A tryptophan on a helix, with a proline and a methionine close by, marks the site considered here on a bacterial plasmid stabilization system protein. Nearby strands add a leucine and several polar side chains, including arginines.

Target sequence: MSRYRVQYSPAAYEDLRAVYRYIALELQAEETAQHQTTRIRRAVRTLDRFPHRHPTVDWEPWMSMGVHKVPVDNYYVFYRVNEDRATVTVLRIFYAGRDIENII

The starting design is a helical minibinder of 63 residues: DIWDILYFIIKKAWAAINSPGASEEKRRKGRRLLDLAARYIDDPSSVSLEEIREAFREVKKAN

Predicted structure:
Amino acid sequence: MSRYRVQYSPAAYEDLRAVYRYIALELQAEETAQHQTTRIRRAVRTLDRFPHRHPTVDWEPWMSMGVHKVPVDNYYVFYRVNEDRATVTVLRIFYAGRDIENII
Amino acid sequence: DIWDILYFIIKKAWAAINSPGASEEKRRKGRRLLDLAARYIDDPSSVSLEEIREAFREVKKAN
């Protein structure tokens, strides 16, 4: 069983910050924002083991590039596994109600 | 902004690989471009944006 180094791409890091800002500032719910982003970060941390357990997305080119998705509450986390480097790179974090296939 | 650039490049590489009329050279250059983009995603220090841009120009040049 391999351990993977989990990292965020710059875009994913900014996505997470945007999730926090939206809930904390626009919805005026700072405690909820903290809990939501904490739950996302925790789920991401678990990808250090068995990262292939979540299915790949079902649209190209991302399916063939090995992009997986995992739900965390009302969000999807998209990530890619590099076996040779033993890394998991989180690519994007989007609200699950968005038309994600037209965004990426 | 870097995601927008990579997204565009990855889609162009994919199209080059899978175009029905593409030459073997174009498909090969598309696969290389896709590989460079994936390597950049996995480790930005492993490949430069200039390498990716040059590979993209090669795909555009190929028939």
């Amino acid at each position: 069983m391999s351990r993977y180094r989990v990292q965020y791409s710059p875009a994913a890091y900014e996505d997470l910050r945007a999730v926090y800002r939206y809930i904390a500032l626009e919805l005026q719910a700072e405690e909820t924002a903290q809990h939501q982003t904490t739950r996302i970060r925790r789920a991401v941390r678990t990808l250090d083991r068995f990262p292939h357990r979540h299915p790949t997305v079902d649209w190209e080119p991302w399916m063939s590039m090995g992009v997986h998705k995992v739900p965390v509450d009302n969000y999807y986390v998209f990530y890619r596994v590099n076996e040779d480097r033993a890394t998991v790179t989180v690519l994007r974090i989007f609200y699950a109600g968005r038309d994600i296939e037209n965004i990426i | 902004d870097i995601w927008d650039i990579l997204y565009f490049i990855i889609k162009k590489a994919w199209a080059a690989i899978n175009s029905p009329g593409a030459s073997e050279e174009k498909r090969r250059k598309g696969r290389r471009l896709l590989d460079l983009a994936a390597r950049y995603i996995d480790d930005p220090s492993s490949v430069s944006l200039e390498e990716i841009r040059e590979a993209f120009r090669e795909v555009k040049k190929a028939n």

Every structure and every effect on binding described here is computed by a predictive model, not measured.

At the start, the binder's first helix lays Trp3, Tyr7, Ile10, Lys11 and Trp14 across the patch around target Pro61 and Trp62. Its second helix sets Leu34 against target Met65 and Asp42 against target Arg80. Each candidate makes one or more swaps in the incumbent, the best binder so far, and is compared with it.

What happens with tryptophan in place of Leu34, on the second helix?

Prediction: The candidate ranks higher and becomes the incumbent. Leucine reaches only target Met65, whereas tryptophan also meets Pro61 and Ser64, and binder Ala38 now touches Met65. The broad ring probably helps by covering more of this largely nonpolar surface.

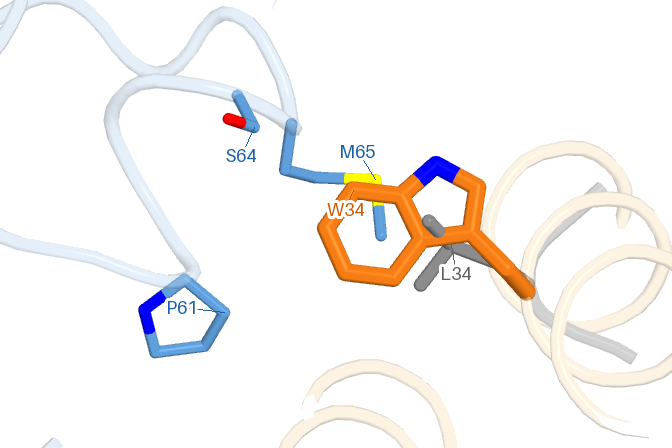
Tryptophan (orange) in place of Leu34 (gray), with target Pro61, Ser64 and Met65 in blue. Each close-up shows one of several predicted models, with close polar atoms joined by dashes; the text follows the consensus of the predictions, so the two can differ.

How does tryptophan in place of Asp42, farther along that helix, fare?

Prediction: It ranks far lower. Aspartate forms a salt bridge with target Arg80, a hydrogen bond with Asn82 and a backbone hydrogen bond with Gln7. The variant cannot be placed reliably, so its contacts are unknown, but lost charge and added bulk are both plausible causes.

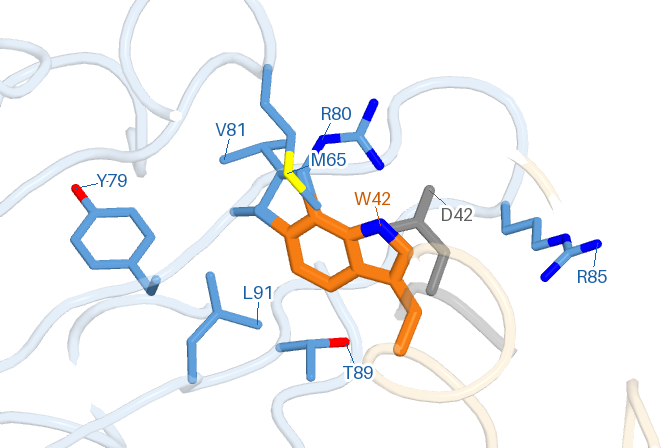
Tryptophan in place of Asp42, near target Arg80, Arg85, Thr89 and Leu91.

What follows from phenylalanine in place of Tyr7, alanine in place of Ile10 and methionine in place of Ala38?

Prediction: Binding is predicted to weaken greatly. In the incumbent, Tyr7 rests on target Trp62 and Ile104, Ile10 on target Pro61, Trp62 and Met65, and Ala38 on that same methionine. No trustworthy arrangement emerges for the candidate, and no single swap can be blamed.

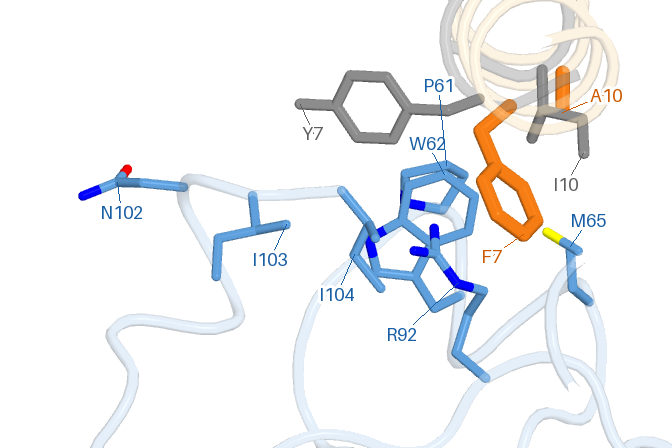
Phenylalanine in place of Tyr7 and alanine in place of Ile10, near target Pro61, Trp62, Met65 and Ile104.

What does tryptophan in place of Ser46, in a binder loop, do?

Prediction: It underperforms in silico. Serine only grazes target Arg85, while tryptophan lies against it, and binder Asp42 gains a backbone hydrogen bond to target Thr89. However, binder Asp43 loses its salt bridge to Arg85, and binder Trp3 leaves target Ala11. These losses may outweigh the gains.

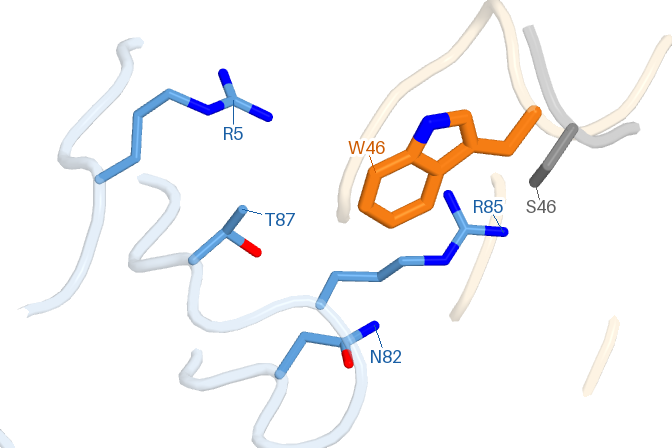
Tryptophan in place of Ser46, beside target Arg5, Asn82, Arg85 and Thr87.

How does isoleucine in place of Tyr7, on the first helix, compare?

Prediction: This swap is predicted to strengthen binding and is carried forward. Both side chains touch target Trp62 and Ile104, so the contacts do not explain the gain. A compact aliphatic group may simply fit these nonpolar neighbours more comfortably.

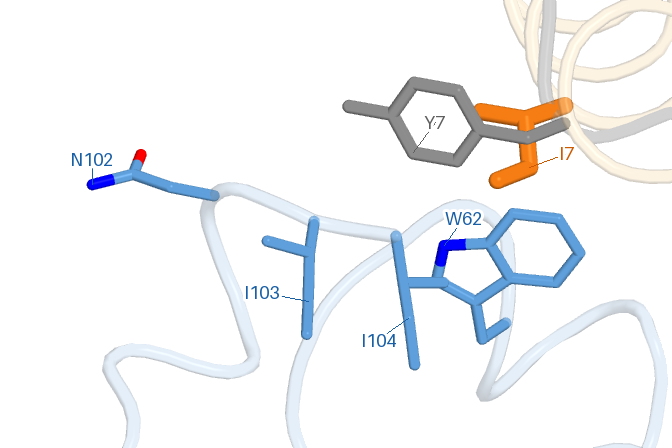
Isoleucine in place of Tyr7, with target Trp62, Ile103 and Ile104.

What comes of combining arginine in place of Lys11, lysine in place of Ile41 and glutamate in place of Asp42?

Prediction: The combination ranks much lower. Beforehand, Lys11 touches target Pro61, Ile41 skims target Arg80, Thr89 and Leu91, and Asp42 holds its polar partners. Afterwards, the binder's placement is too uncertain to interpret. A lysine near target Arg80 could be repelled, but the swaps are not separated here.

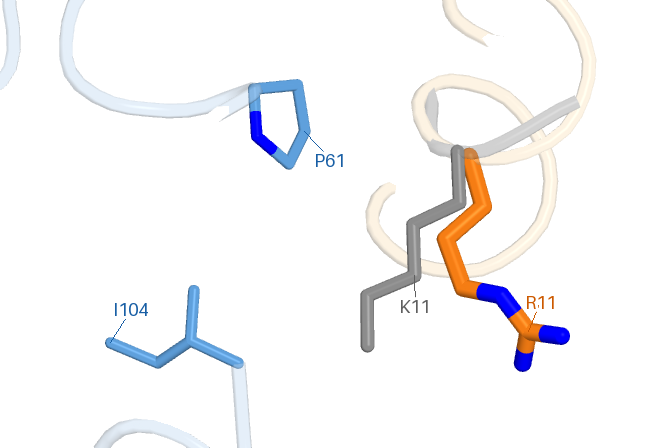
Arginine in place of Lys11, overlaid on the earlier design's pose, near target Pro61 and Ile104.

What is the effect of glutamate in place of Arg57, on the third helix?

Prediction: The ranking is essentially unchanged, and the incumbent stays. Neither side chain keeps contact with the target, which probably explains why reversing the charge matters little, even though binder Ile7 slips away from target Ile104.

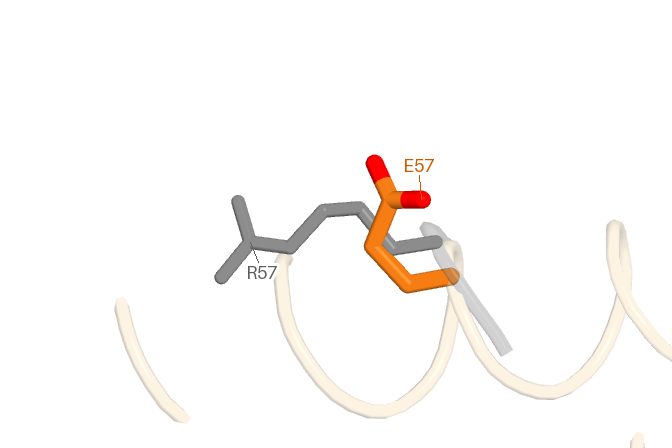
Glutamate in place of Arg57, with no target residue near enough to draw.

Where does methionine in place of Trp34 leave the design?

Prediction: It ranks far below the incumbent. Methionine keeps target Met65 but gives up Pro61 and Ser64. Binder Ala38 loses target Met65, and binder Trp14 loses target Ser64 while gaining a hydrogen bond to Glu60. A flexible chain seems a poor substitute for a broad ring.

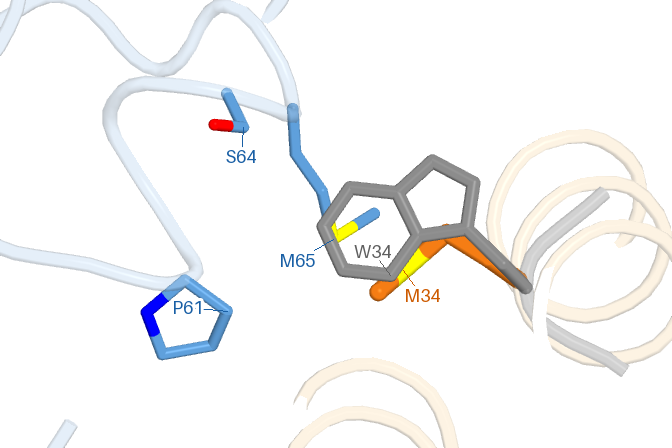
Methionine in place of Trp34, with target Pro61, Ser64 and Met65.

And leucine in place of Trp34, restoring the starting residue?

Prediction: The reversal is predicted to weaken binding. Contact shrinks to target Met65 alone, which binder Ala38 no longer touches. This again suggests that the ring's reach matters, although the contacts do not clearly explain why leucine costs less than methionine.

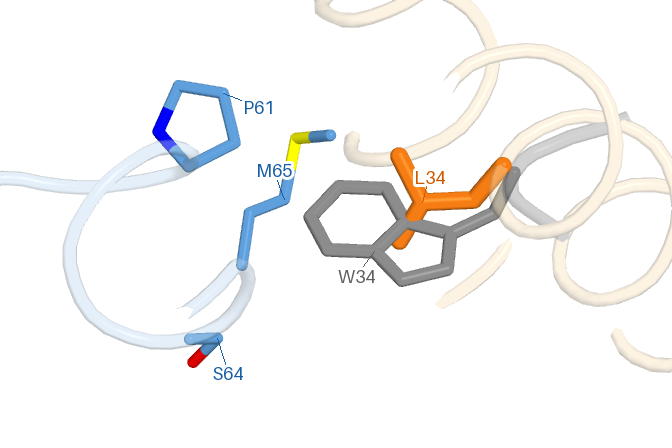
Leucine in place of Trp34, with target Pro61, Ser64 and Met65.

How does the first helix respond to methionine in place of Lys11?

Prediction: The candidate ranks lower. Both residues lean on target Pro61, so the contacts leave the result unexplained. Lysine's charge may be useful at this position, but no salt bridge is seen.

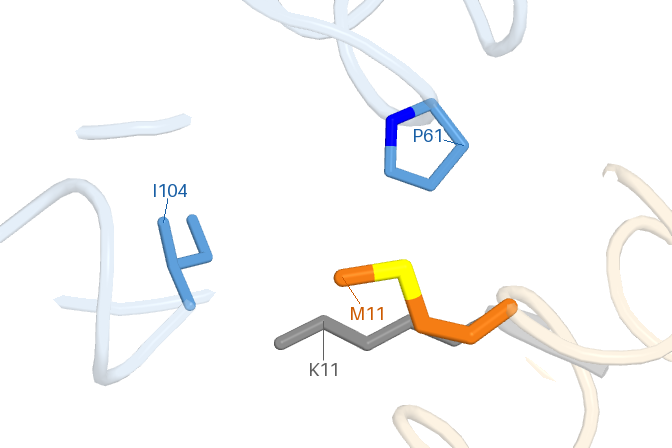
Methionine in place of Lys11, near target Pro61 and Ile104.

What results from proline in place of Phe8, valine in place of Ile10 and arginine in place of Lys60?

Prediction: The candidate outperforms the incumbent in silico, and all three swaps are kept. Valine retains isoleucine's contacts with target Pro61, Trp62 and Met65, while binder positions 8 and 60 make no lasting contact before or after. Elsewhere, binder Asp1 gains a salt bridge to target Arg92, binder Trp3 settles against target Trp62, and binder Ile41 against target Leu91. Proline often bends a helix and might shift the fit, but no swap can be credited alone.

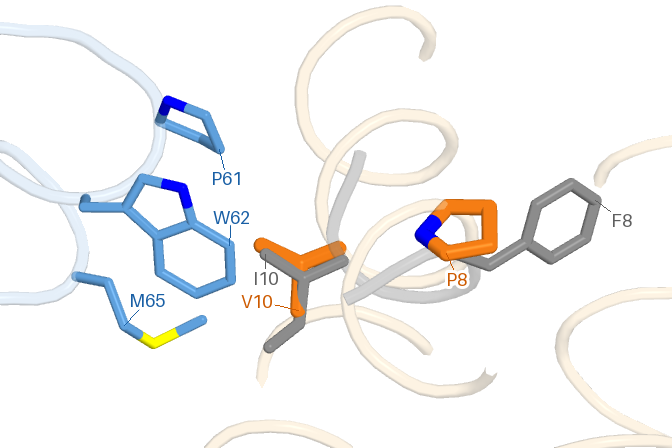
Valine in place of Ile10 and proline in place of Phe8, with target Pro61, Trp62 and Met65.

What about phenylalanine in place of Ile41, on the second helix?

Prediction: It ranks about level, so isoleucine stays. The ring keeps target Leu91 and adds Trp62 and Met65, and binder Trp3 reaches target Ile104, but binder Ala38 loses target Met65. Touching more residues does not necessarily improve a design.

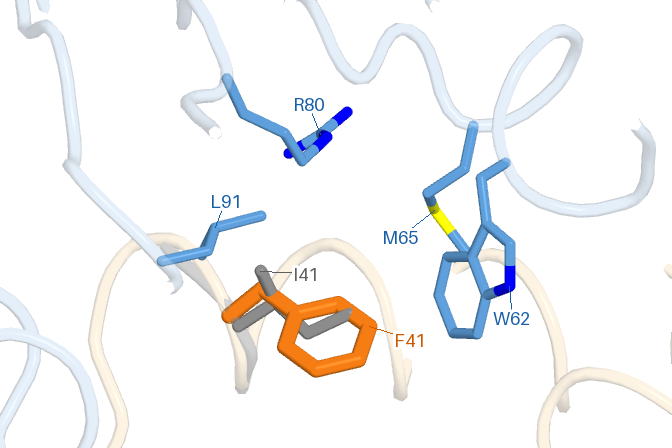
Phenylalanine in place of Ile41, among target Trp62, Met65, Arg80 and Leu91.

How does valine in place of Ile41 perform?

Prediction: Modelled binding weakens. Valine still meets target Leu91, but binder Ala38 parts from target Met65. Phenylalanine loses that contact too without penalty, so the likelier cause is that valine, one carbon smaller than isoleucine, fills too little space.

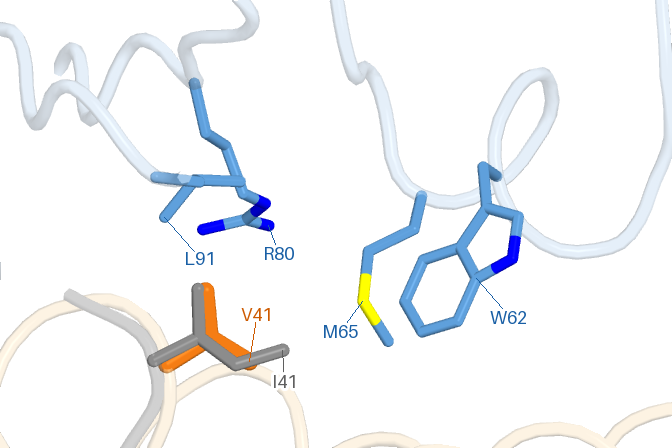
Valine in place of Ile41, among target Trp62, Met65, Arg80 and Leu91.

What does glutamate in place of Asp42 do on its own?

Prediction: It is predicted to weaken binding sharply. Glutamate preserves the salt bridge to target Arg80 and the hydrogen bond to Asn82, but the backbone hydrogen bond to Gln7 disappears. Binder Ile41 picks up target Met65. Since the charge is unchanged, this polar site appears to need aspartate's shorter reach as well.

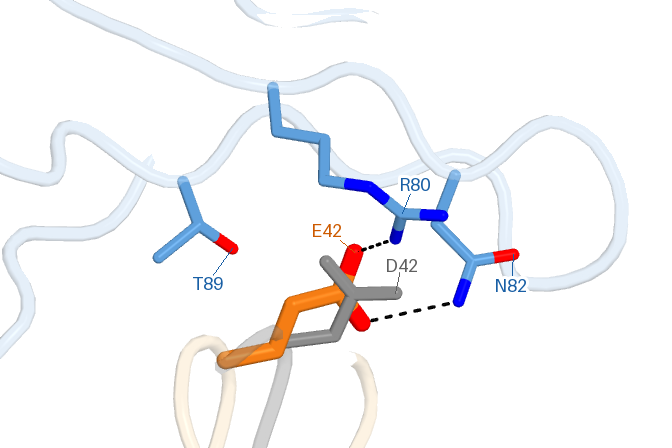
Glutamate in place of Asp42, with target Arg80, Asn82 and Thr89.

What happens with glutamate in place of Trp14, on the first helix?

Prediction: The design underperforms by a wide margin in silico. Tryptophan covers target Glu60 and Pro61, whereas glutamate finds no stable partner and may be repelled by Glu60. New contacts from binder Trp3 to target Ile104 and binder Ile41 to target Met65 do not compensate.

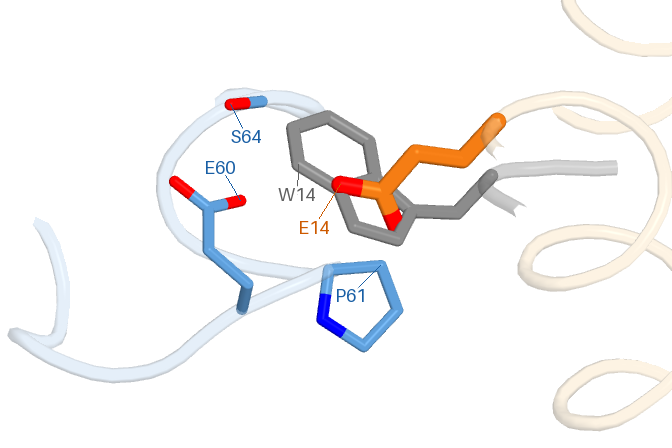
Glutamate in place of Trp14, near target Glu60, Pro61 and Ser64.

How do tyrosine in place of Ile7, alanine in place of Val10 and histidine in place of Ala38 fare together?

Prediction: They rank far lower. Tyrosine keeps target Trp62 and Ile104 and adds a hydrogen bond to Arg92, which loses its salt bridge with binder Asp1. Alanine holds target Pro61 and Trp62 but falls short of Met65, which histidine still touches. Binder Leu6 and Ile41 gain contacts. Both candidates with alanine at position 10 fare poorly, but neither isolates that swap.

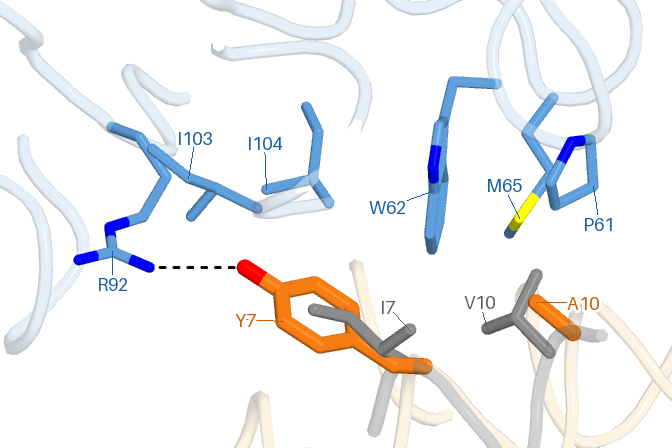
Tyrosine in place of Ile7 and alanine in place of Val10, near target Trp62, Met65, Arg92 and Ile104.

Where does tyrosine in place of Trp34 rank?

Prediction: It ranks lower than the incumbent. Tyrosine lies against target Ser64 and Met65 and hydrogen bonds to the backbone of Pro61 and Met65, but lacks tryptophan's packing against Pro61. Binder Asp1 also loses its salt bridge. The new hydrogen bonds apparently cannot replace the larger ring's nonpolar coverage.

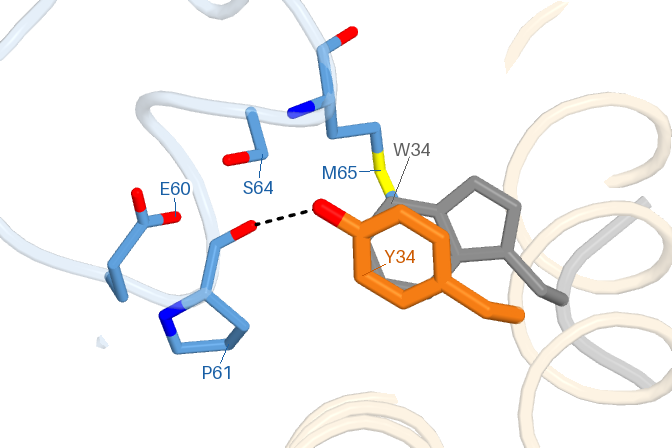
Tyrosine in place of Trp34, with target Glu60, Pro61, Ser64 and Met65.

What is the effect of valine in place of Ala38, on the second helix?

Prediction: Expected binding stays about the same, and alanine is retained. Either residue touches target Met65, which binder Ile41 now also reaches. There seems to be room for a slightly larger nonpolar group, but little reward.

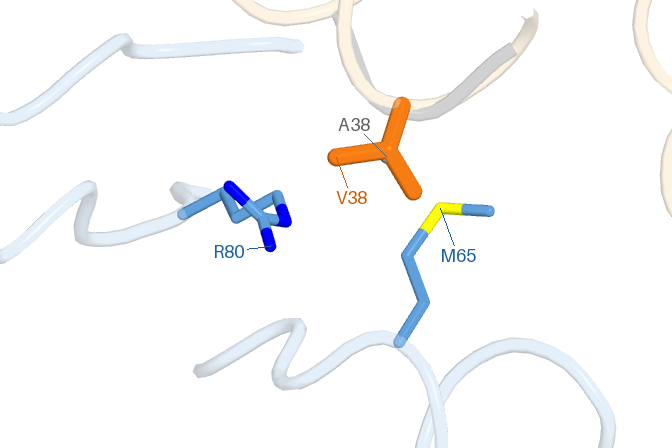
Valine in place of Ala38, beside target Met65 and Arg80.

What follows from tyrosine in place of Trp3, leucine in place of Val10 and valine in place of Lys11?

Prediction: Together they are predicted to weaken binding greatly. In the incumbent, Trp3 spans target Trp62, Leu91 and Arg92, while binder Val10 and Lys11 share target Pro61. The candidate yields no dependable complex, so the loss cannot be traced to any one of these first-helix swaps.

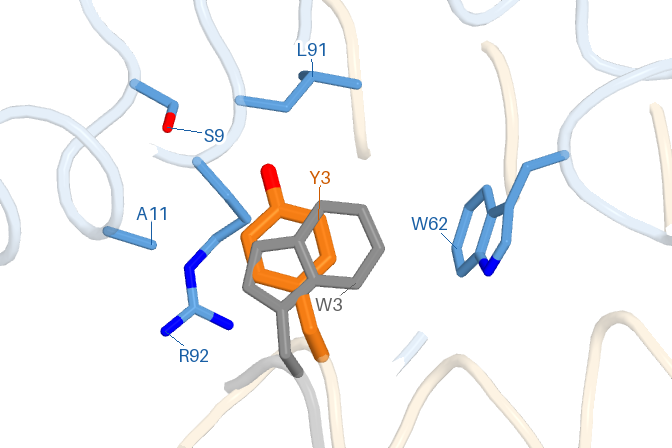
Tyrosine in place of Trp3, near target Ala11, Trp62, Leu91 and Arg92.

The best design overall carries Ile7, Pro8, Val10, Trp34 and Arg60 as its changes. It ranks far higher than the start, and its interface is predicted with confidence.

Final sequence: DIWDILIPIVKKAWAAINSPGASEEKRRKGRRLWDLAARYIDDPSSVSLEEIREAFREVRKAN

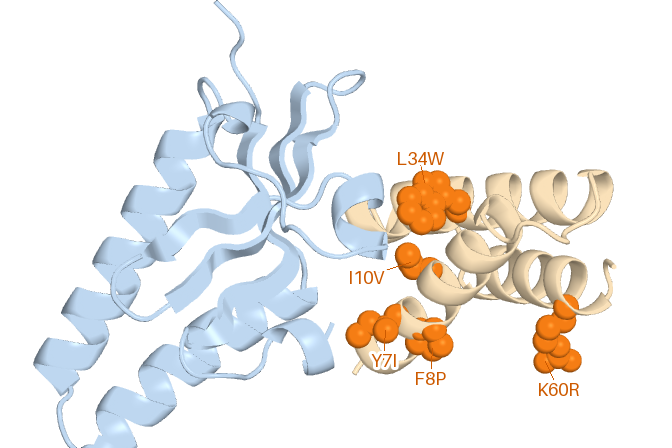
The final complex, with the target in pale blue, the binder in pale orange and side chains that differ from the start as orange spheres.

The predictions favor a binder that covers target Pro61, Trp62 and Met65 with nonpolar side chains and makes a precise polar attachment beside them. On the binder, that means tryptophan at 34 and 14 for broad coverage around the target proline, and aspartate at 42 to engage target Gln7, Arg80 and Asn82. Isoleucine is preferred to tyrosine at binder position 7, and lysine to methionine at 11. Position 41 accepts isoleucine or phenylalanine, and 38 accepts alanine or valine. Binder Asp1, Trp3 and Val10 complete the interface, although none is tested alone.

The predictions argue against smaller side chains at 34, valine at 41, glutamate at 14, tryptophan in the loop at 46, and a longer or bulkier residue at 42, even one that keeps the negative charge.